# Swapping residues in an antibody against molybdopterin converting factor

The target was molybdopterin converting factor from Commensalibacter: MIKICYFGFLKEILNLEEEQIEWSEGDSQELLTFLRSRSAFWAENLSDQNIFRIAINKKIIYQTTSISPGDEVAILPPVTGG

The starting antibody Fv, with its heavy chain (HC) and light chain (LC) each numbered sequentially, was: VH: QVQLQESGPGLVKPSETLSLTCTVSGFSVGTSYGHWVRQAPGKGLEWLGVIDDDGDTTYNTPFTSRLTISVDTSKNQFSLKLSSVTAADTAVYYCAREILGYLLHWGQGTLVTVSS VL: EIVLTQSPDFQSVTPKEKVTITCRASQSGIALSHWYQQKPDQSPKLLIKHDSFRVSGIPSRFSGSGSGTDFTLTINSLEAEDAATYYCQQDDDNTVTFGQGTKLEIK

Folding the sequences together gives this model.
């Protein structure tokens, strides 16, 4: 199991603050691939055209990073001017 | 270490009910999706159905009238009943655990022969 | 309902050749594909998940790709132990569909 937390705009649009999903092995890119496959709405809001950040266990990642069972993943929208 | 093991009679008479149990360890049936898949001799994989972590089931369309999948969380088992069997139901039956759409852990499979 | 059609059904191959197996979905969607290897008298073994992500322990000669309705499994430089039947799979709305299988044999 991993825990996924959604912040700011993403939390509101997805109508979801957090969830737990089963997880055996993979990385941040596979997690995004899976989340995008849920629906066209998920694919659009988590597309590569949107700037968002990922944190694993409260540490922002800047490249594809392994995710292990027990990890907490945060999906953070970009900081906006307003 | 995740393990799944199918058990049940290897021989079932036509028109009777095929009954199998999948006993699992290394995870709880109440937190995962459990699947049944079969394979007739020399044939491909045929998905039968799934039971989710809430106990809700989805069956492959041809089996909706004959198939029941159930769970017993106290024994960490999920089960298959297929009624009114014929020789066409002779197959190796697998139980499997789903993660995120794929079937990661499989039992060893058990051959069930339908014959008089 | 989605039907997955694999090609070829059967192929006899020489070691070290590149092998490509295709899987075509009858409906376009965002469903991901997964690939299994099955040797005689064994349970299926997951190789590739979510189109292109190799399971830990699977040799790097196995790769997957595709999108939309067309998905492929590629074996770069086939080994003798890769003789097996290969299945593609998709999940859609709590249902599972398998392709009909592709049997690879060694010449």
């Amino acid at each position: 199991m991993i825990k996924i937390c959604y912040f700011g705009f993403l939390k509101e649009i997805l109508n979801l603050e957090e969830e737990q999903i089963e997880w055996s092995e993979g990385d941040s890119q596979e997690l995004l691939t899976f989340l995008r496959s849920r629906s066209a709405f998920w694919a659009e809001n988590l597309s590569d055209q949107n700037i968002f950040r990922i944190a694993i266990n409260k540490k922002i990642i800047y490249q594809t990073t392994s995710i292990s069972p027990g990890d907490e993943v945060a999906i953070l929208p970009p900081v906006t001017g307003g | 270490q995740v393990q799944l093991q199918e058990s049940g009679p290897g021989l079932v008479k036509p028109s009777e009910t095929l009954s199998l149990t999948c006993t699992v360890s290394g995870f709880s049936v109440g937190t995962s999706y459990g699947h049944w898949v079969r394979q007739a001799p020399g044939k491909g994989l045929e998905w039968l159905g799934v039971i989710d972590d809430d106990g809700d089931t989805t069956y492959n369309t041809p089996f909706t009238s004959r198939l029941t999948i159930s769970v017993d969380t106290s024994k960490n088992q999920f089960s298959l009943k297929l009624s009114s069997v014929t020789a066409a139901d002779t197959a190796v039956y697998y139980c499997a655990r789903e993660i995120l759409g794929y079937l990661l852990h499989w039992g060893q499979g058990t051959l069930v022969t339908v014959s008089s | 309902e989605i039907v997955l059609t694999q090609s070829p059904d059967f192929q006899s191959v020489t070691p070290k050749e590149k092998v490509t197996i295709t899987c075509r979905a009858s409906q376009s969607g965002i469903a991901l594909s997964h690939w299994y290897q099955q040797k005689p008298d064994q349970s299926p073994k997951l190789l590739i998940k979510h189109d292109s992500f190799r399971v830990s322990g699977i040799p790097s000669r196995f790769s997957g790709s595709g999108s939309g309705t067309d998905f492929t499994l590629t074996i770069n430089s086939l080994e003798a132990e890769d003789a097996a039947t290969y299945y593609c799979q998709q999940d859609d709305d709590n249902t599972v569909t398998f392709g009909q299988g592709t049997k690879l044999e060694i010449k």

All structures and binding effects described here, however plausible, were computed rather than measured.

1. The first trial combined HC R97M, LC L32N and LC F53H. HC R97 had formed a salt bridge with target E22, LC L32 had rested against target T33 and S37, and LC F53 had covered target Q29, E30 and T33. The calculation strongly disfavored the variant, leaving the starting design as the running best. No reliable binding position emerged, perhaps because a charge pair and two hydrophobic side chains disappeared together.

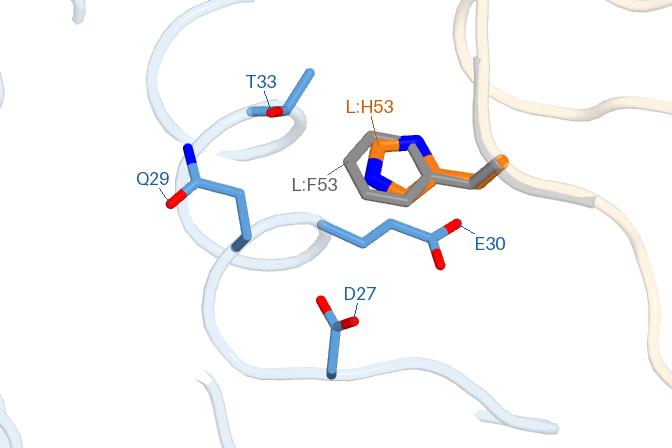
LC F53H overlaid on the earlier pose near target D27, Q29, E30 and T33, with the old side chain gray, the new one orange and target residues blue. In every panel, a dashed line is a polar contact in that particular model; some don't hold up in repeat predictions, and the text doesn't count them.

2. Next came LC I30V, V55A and D91L. LC I30 had leaned on target S37 and S39, LC V55 had grazed target E25, and LC D91 had no lasting contact. Predicted binding was about the same, and the swaps were dropped. The shorter valine lost its hold, the alanine still grazed the target and the leucine stayed clear. A new hydrogen bond from LC S56 to target E25 may have offset the lost packing.

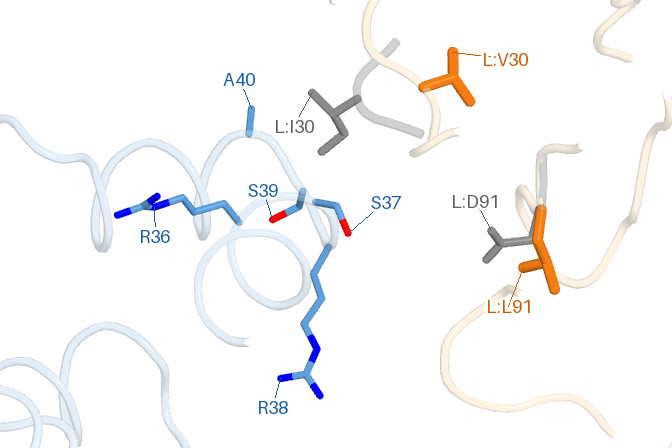
LC I30V and D91L, with target residues R36 through A40.

3. HC S32H, LC I30N and LC S56Y were tried together. HC S32 had hydrogen-bonded to target E22, LC I30 had touched target S37 and S39, and LC S56 had made a backbone hydrogen bond to target E25. This design was predicted to bind far more weakly. Its contacts were uncertain, but larger rings may have crowded the serine sites, or asparagine may have been too polar.

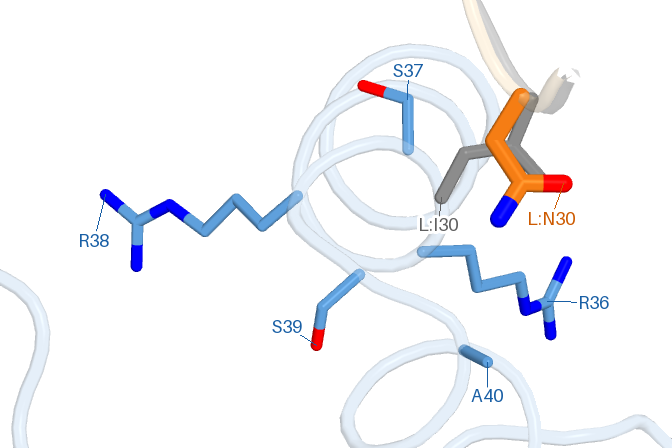
LC I30N superimposed on the earlier pose beside target R36 through A40.

4. This trial made HC E98K, HC Y102T and LC K49Y. HC E98 had brushed target E22, and HC Y102 had hydrogen-bonded to target S24. The framework residue LC K49 had lain against target E25 and E30, hydrogen-bonding to the former's backbone and forming a salt bridge with the latter. The set was heavily disfavored and could not be placed reliably. Losing the lysine's charge beside two glutamates was one plausible cause.

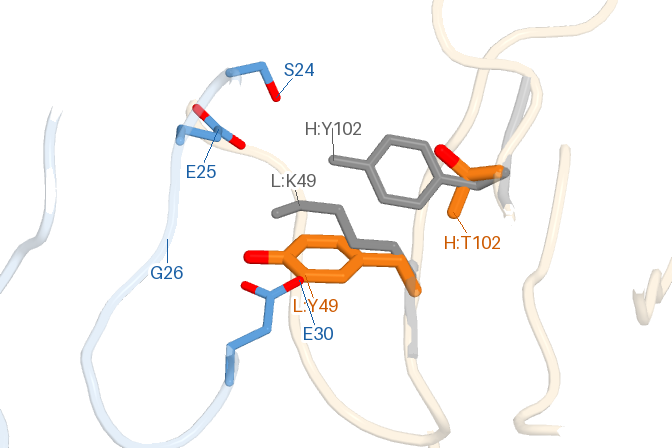
LC K49Y and HC Y102T on the earlier pose, with target S24, E25, G26 and E30.

5. HC Y102L alone replaced the CDR-H3 tyrosine that had hydrogen-bonded to target S24. Predicted binding weakened sharply, and no dependable complex emerged. Leucine has neither a hydroxyl nor an aromatic ring, so the loss could have reflected the hydrogen bond, the ring's support of the loop, or both.

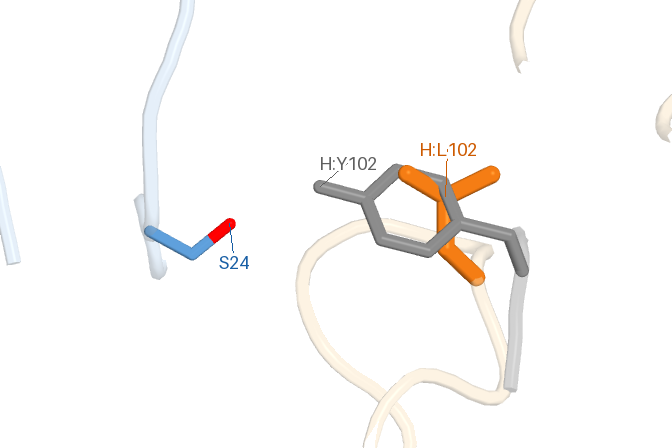
HC Y102L overlaid on the earlier pose next to target S24.

6. LC F53H was then tried by itself, changing the CDR-L2 ring that had lain across target Q29, E30 and T33. The calculation disfavored it by a wide margin, leaving the new contacts unresolved. This helical surface apparently suited phenylalanine better than a smaller, more polar ring, and the swap could have been enough to explain trial 1.

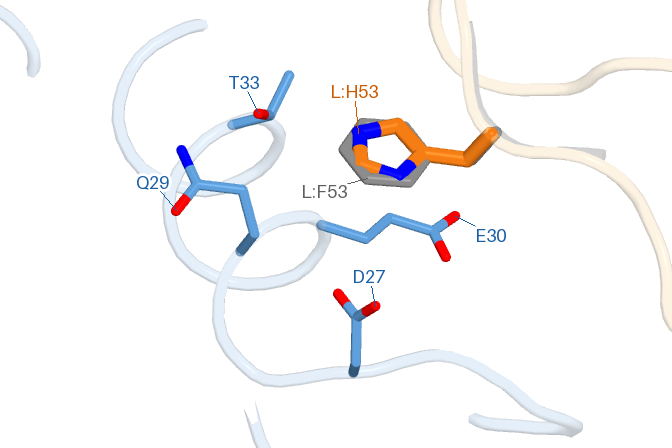
LC F53H with target D27, Q29, E30 and T33.

7. HC R97N came with LC I30Y and V55N. The old residues had supplied, respectively, the salt bridge to target E22, packing against target S37 and S39, and a glancing contact with target E25. Much weaker binding was predicted, with no trustworthy placement. Neutral asparagine could not replace the arginine's charge, and tyrosine may have been too bulky, though neither effect was isolated.

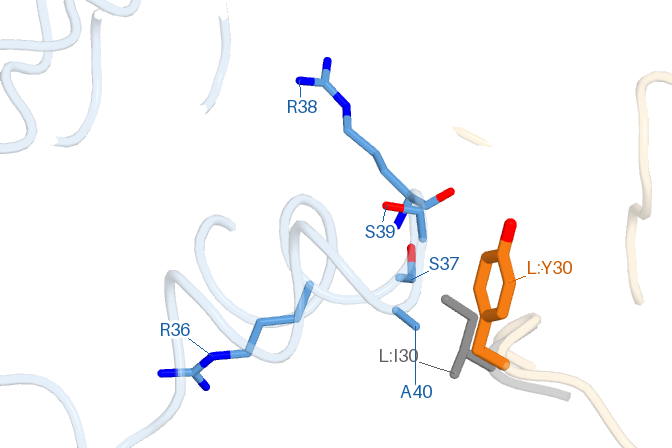
LC I30Y set onto the earlier pose near target R36 through A40.

8. The swaps here were HC L104Q, LC I30N and LC L32H. HC L104 had only skimmed target S24, while the two CDR-L1 residues had together covered target T33, S37 and S39. The calculation strongly disfavored the combination and settled on no clear arrangement. Each swap made an aliphatic side chain polar, which may have undermined packing.

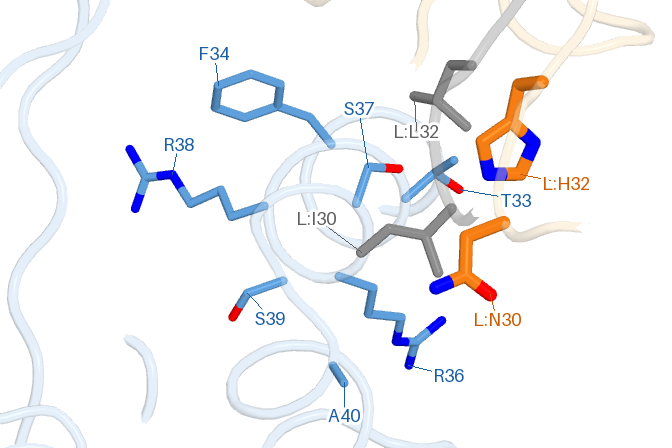
LC I30N and L32H, with target T33, F34 and R36 through A40.

9. LC K49S changed only the lysine that had engaged the backbone of target E25 and the charge of target E30. The variant was predicted to bind far more weakly, and its position was uncertain. Serine is short and neutral, so the lysine's reach and charge probably mattered, even though it sat outside the CDRs.

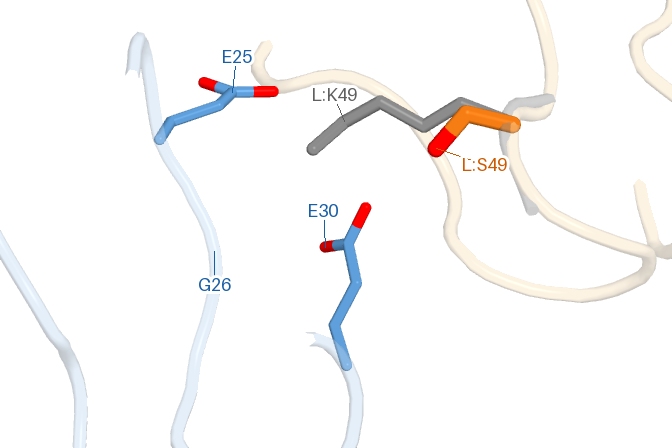
LC K49S on the earlier pose beside target E25, G26 and E30.

10. HC E98H and L104F accompanied LC K49H. The HC residues had made faint contact with target E22 and S24, respectively, and the lysine had held target E25 and E30. Predicted binding fell steeply, without a credible docked structure. Histidine is shorter than lysine and mostly uncharged at neutral pH, so it may have shared serine's shortcomings, although the HC swaps could also have contributed.

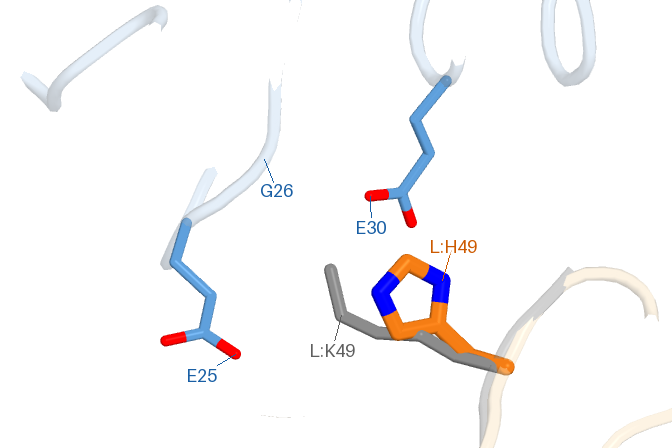
LC K49H superimposed on the earlier pose with target E25, G26 and E30.

11. This trial joined HC E98D, HC Y102W and LC F53M. In that order, the originals had grazed target E22, hydrogen-bonded to target S24 and covered target Q29, E30 and T33. The design was strongly disfavored, and its contacts could not be assigned. Each swap stayed broadly acidic, aromatic or hydrophobic, suggesting that exact shape or hydrogen bonding mattered somewhere among these sites.

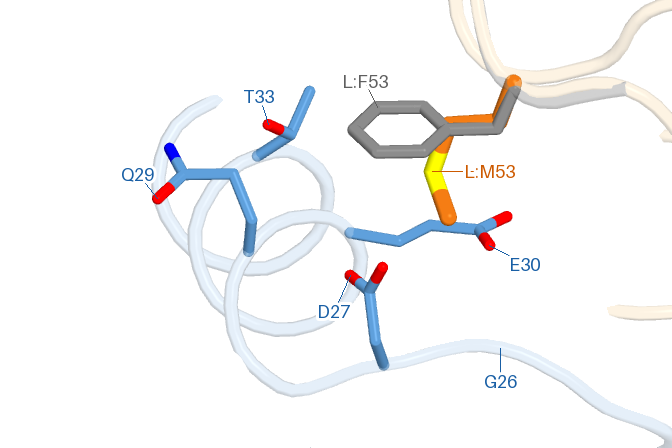
LC F53M on the earlier pose near target G26, D27, Q29, E30 and T33.

12. LC D51N turned an acid into an amide at a CDR-L2 position with no stable target contact. It was predicted to bind more tightly and became the running best. The asparagine made no stable contact either, so contacts did not explain the gain. Removing negative charge from a loop facing target E25 and E30 may have eased repulsion.

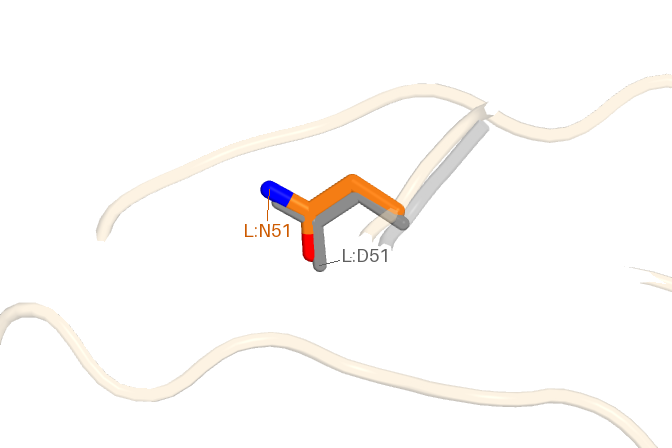
LC D51N, with no target residue near enough to draw.

13. On that background came HC G34L, HC D53N and LC I30L. Only LC I30 had consistently touched the target, at S37 and S39. The calculation favored the trio, and all were carried forward. LC L30 kept the same partners, while both HC residues remained out of steady contact. A better leucine fit, altered loop support or another lost negative charge could each have helped.

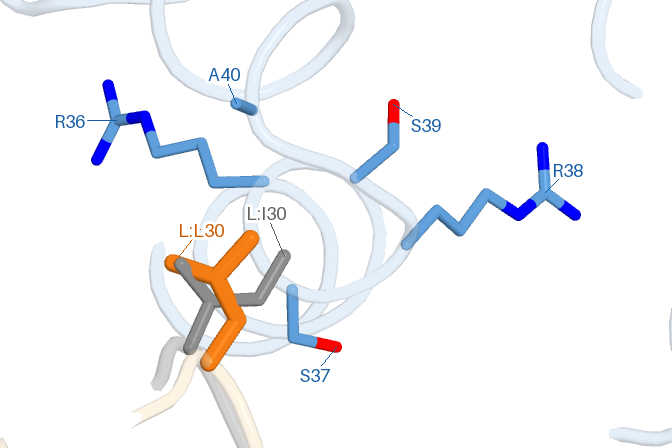
LC I30L beside target R36 through A40.

14. HC S32A was combined with LC K49G and H50T. The serine had hydrogen-bonded to target E22, and the lysine had held target E25 and E30. The histidine had hydrogen-bonded to target E30 while nestling against it and target F34. Binding was predicted to be far weaker than for the running best. No convincing complex formed, plausibly because target E30 lost its polar partners.

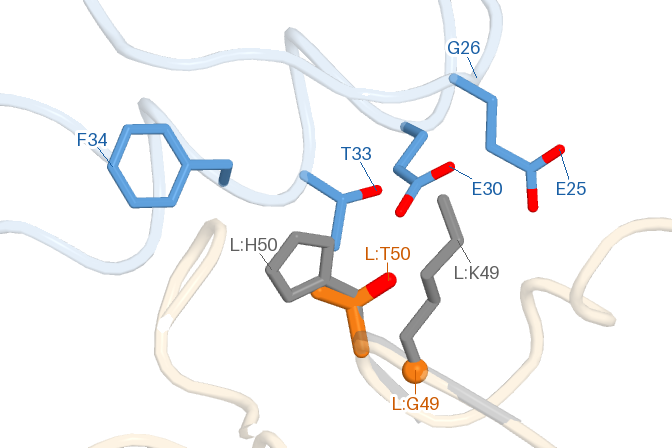
LC H50T and K49G on the earlier pose, with target E25, G26, E30, T33 and F34.

15. LC S33I altered a CDR-L1 serine that had no persistent contact with the target. The calculation was essentially indifferent, and the serine stayed. Isoleucine did not engage the target either, so its extra hydrophobic surface probably offered the interface nothing.

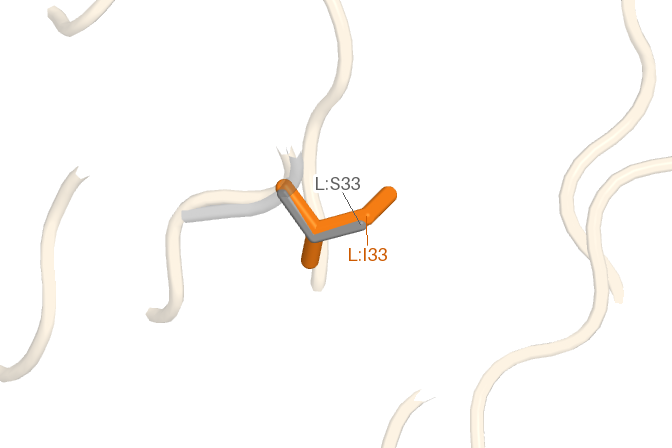
LC S33I, with no target residue within drawing range.

16. LC V55Y put a large ring where valine had just reached target E25. Predicted binding hardly moved, and the swap was not kept. The tyrosine settled against target E25, and LC K49 gained a salt bridge to that glutamate. The cost of displacing water from a charged group may have cancelled the benefit.

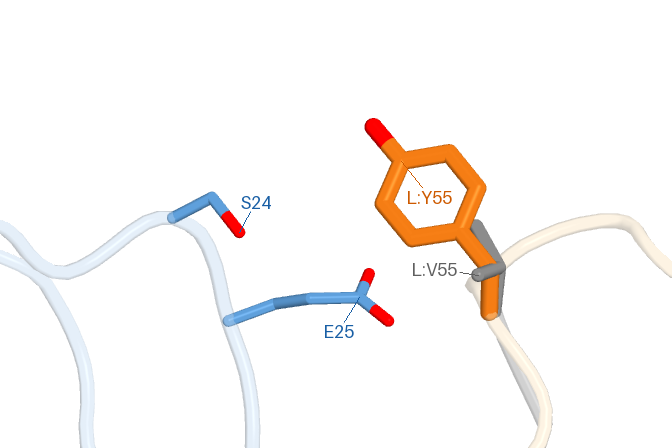
LC V55Y next to target S24 and E25.

17. HC T31G and Y33R were made with LC T95I. HC T31 had lightly touched target E22, and the others had no regular contact. The variant was predicted to bind more tightly and became the running best. HC G31 and R33 both only brushed target E22, LC I95 stayed clear, and HC S32 lost its hydrogen bond to target E22. These contacts did not explain the gain, though longer-range attraction from arginine or a changed loop shape might have.

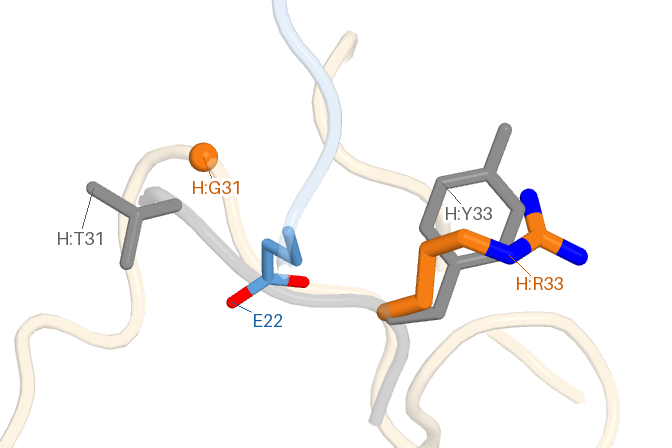
HC T31G and Y33R near target E22.

18. LC D92E lengthened an acidic CDR-L3 residue that had no sustained target contact. Predicted binding was about unchanged, so the running best stood. Glutamate kept the charge and also found no partner, which probably left the interface undisturbed.

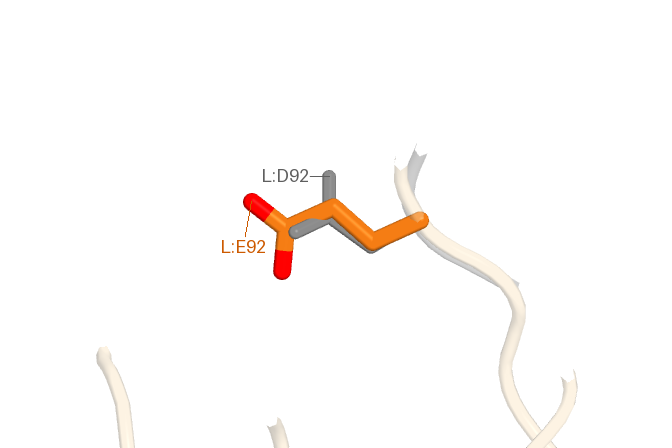
LC D92E, with no target residue close enough to show.

The overall best came from trial 17 and was predicted to bind far more tightly than the start, with a confidently modelled interface. It carried HC T31G, Y33R, G34L and D53N, plus LC I30L, D51N and T95I.

Its sequence was: VH: QVQLQESGPGLVKPSETLSLTCTVSGFSVGGSRLHWVRQAPGKGLEWLGVIDNDGDTTYNTPFTSRLTISVDTSKNQFSLKLSSVTAADTAVYYCAREILGYLLHWGQGTLVTVSS VL: EIVLTQSPDFQSVTPKEKVTITCRASQSGLALSHWYQQKPDQSPKLLIKHNSFRVSGIPSRFSGSGSGTDFTLTINSLEAEDAATYYCQQDDDNIVTFGQGTKLEIK

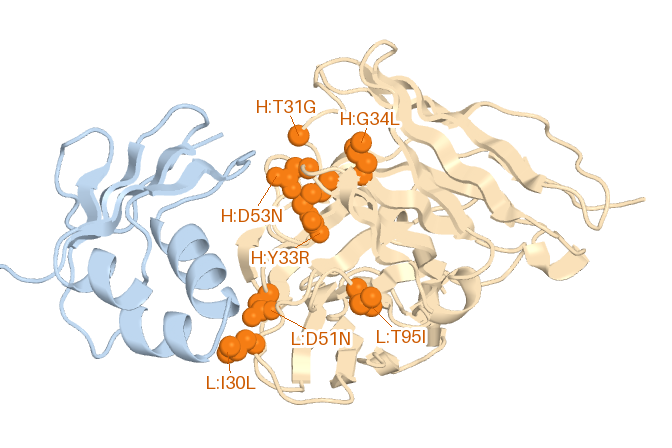
The final complex, with the target pale blue, the binder pale orange and side chains that differ from the start as orange spheres.

The predictions favored a binder that met the target's acidic residues with positive or polar partners: arginine at HC 97 for target E22, lysine at LC 49 for target E25 and E30, and histidine at LC 50 for target E30. LC S56 added a backbone hydrogen bond to target E25.

Hydrophobic packing carried the rest. HC I99 lay against target E22, and HC L100 against target I21, W23 and F34, though neither was varied. Along the target helix and its neighboring loop, the favored design placed phenylalanine at LC 53 and leucines at LC 30 and 32.

The clearest swaps to avoid were those disfavored on their own: LC K49S, LC F53H and HC Y102L. That tyrosine appeared worth keeping even though its hydrogen bond to target S24 was not among the final contacts. Every favored trial preserved these residues and made the binder's net charge more positive through positions with little or no target contact. Only LC D51N isolated such a change, and the trial containing LC D91L brought no gain, so location probably mattered. Overall, the predictions favored keeping the central salt bridges and packing while selectively reducing negative charge around them.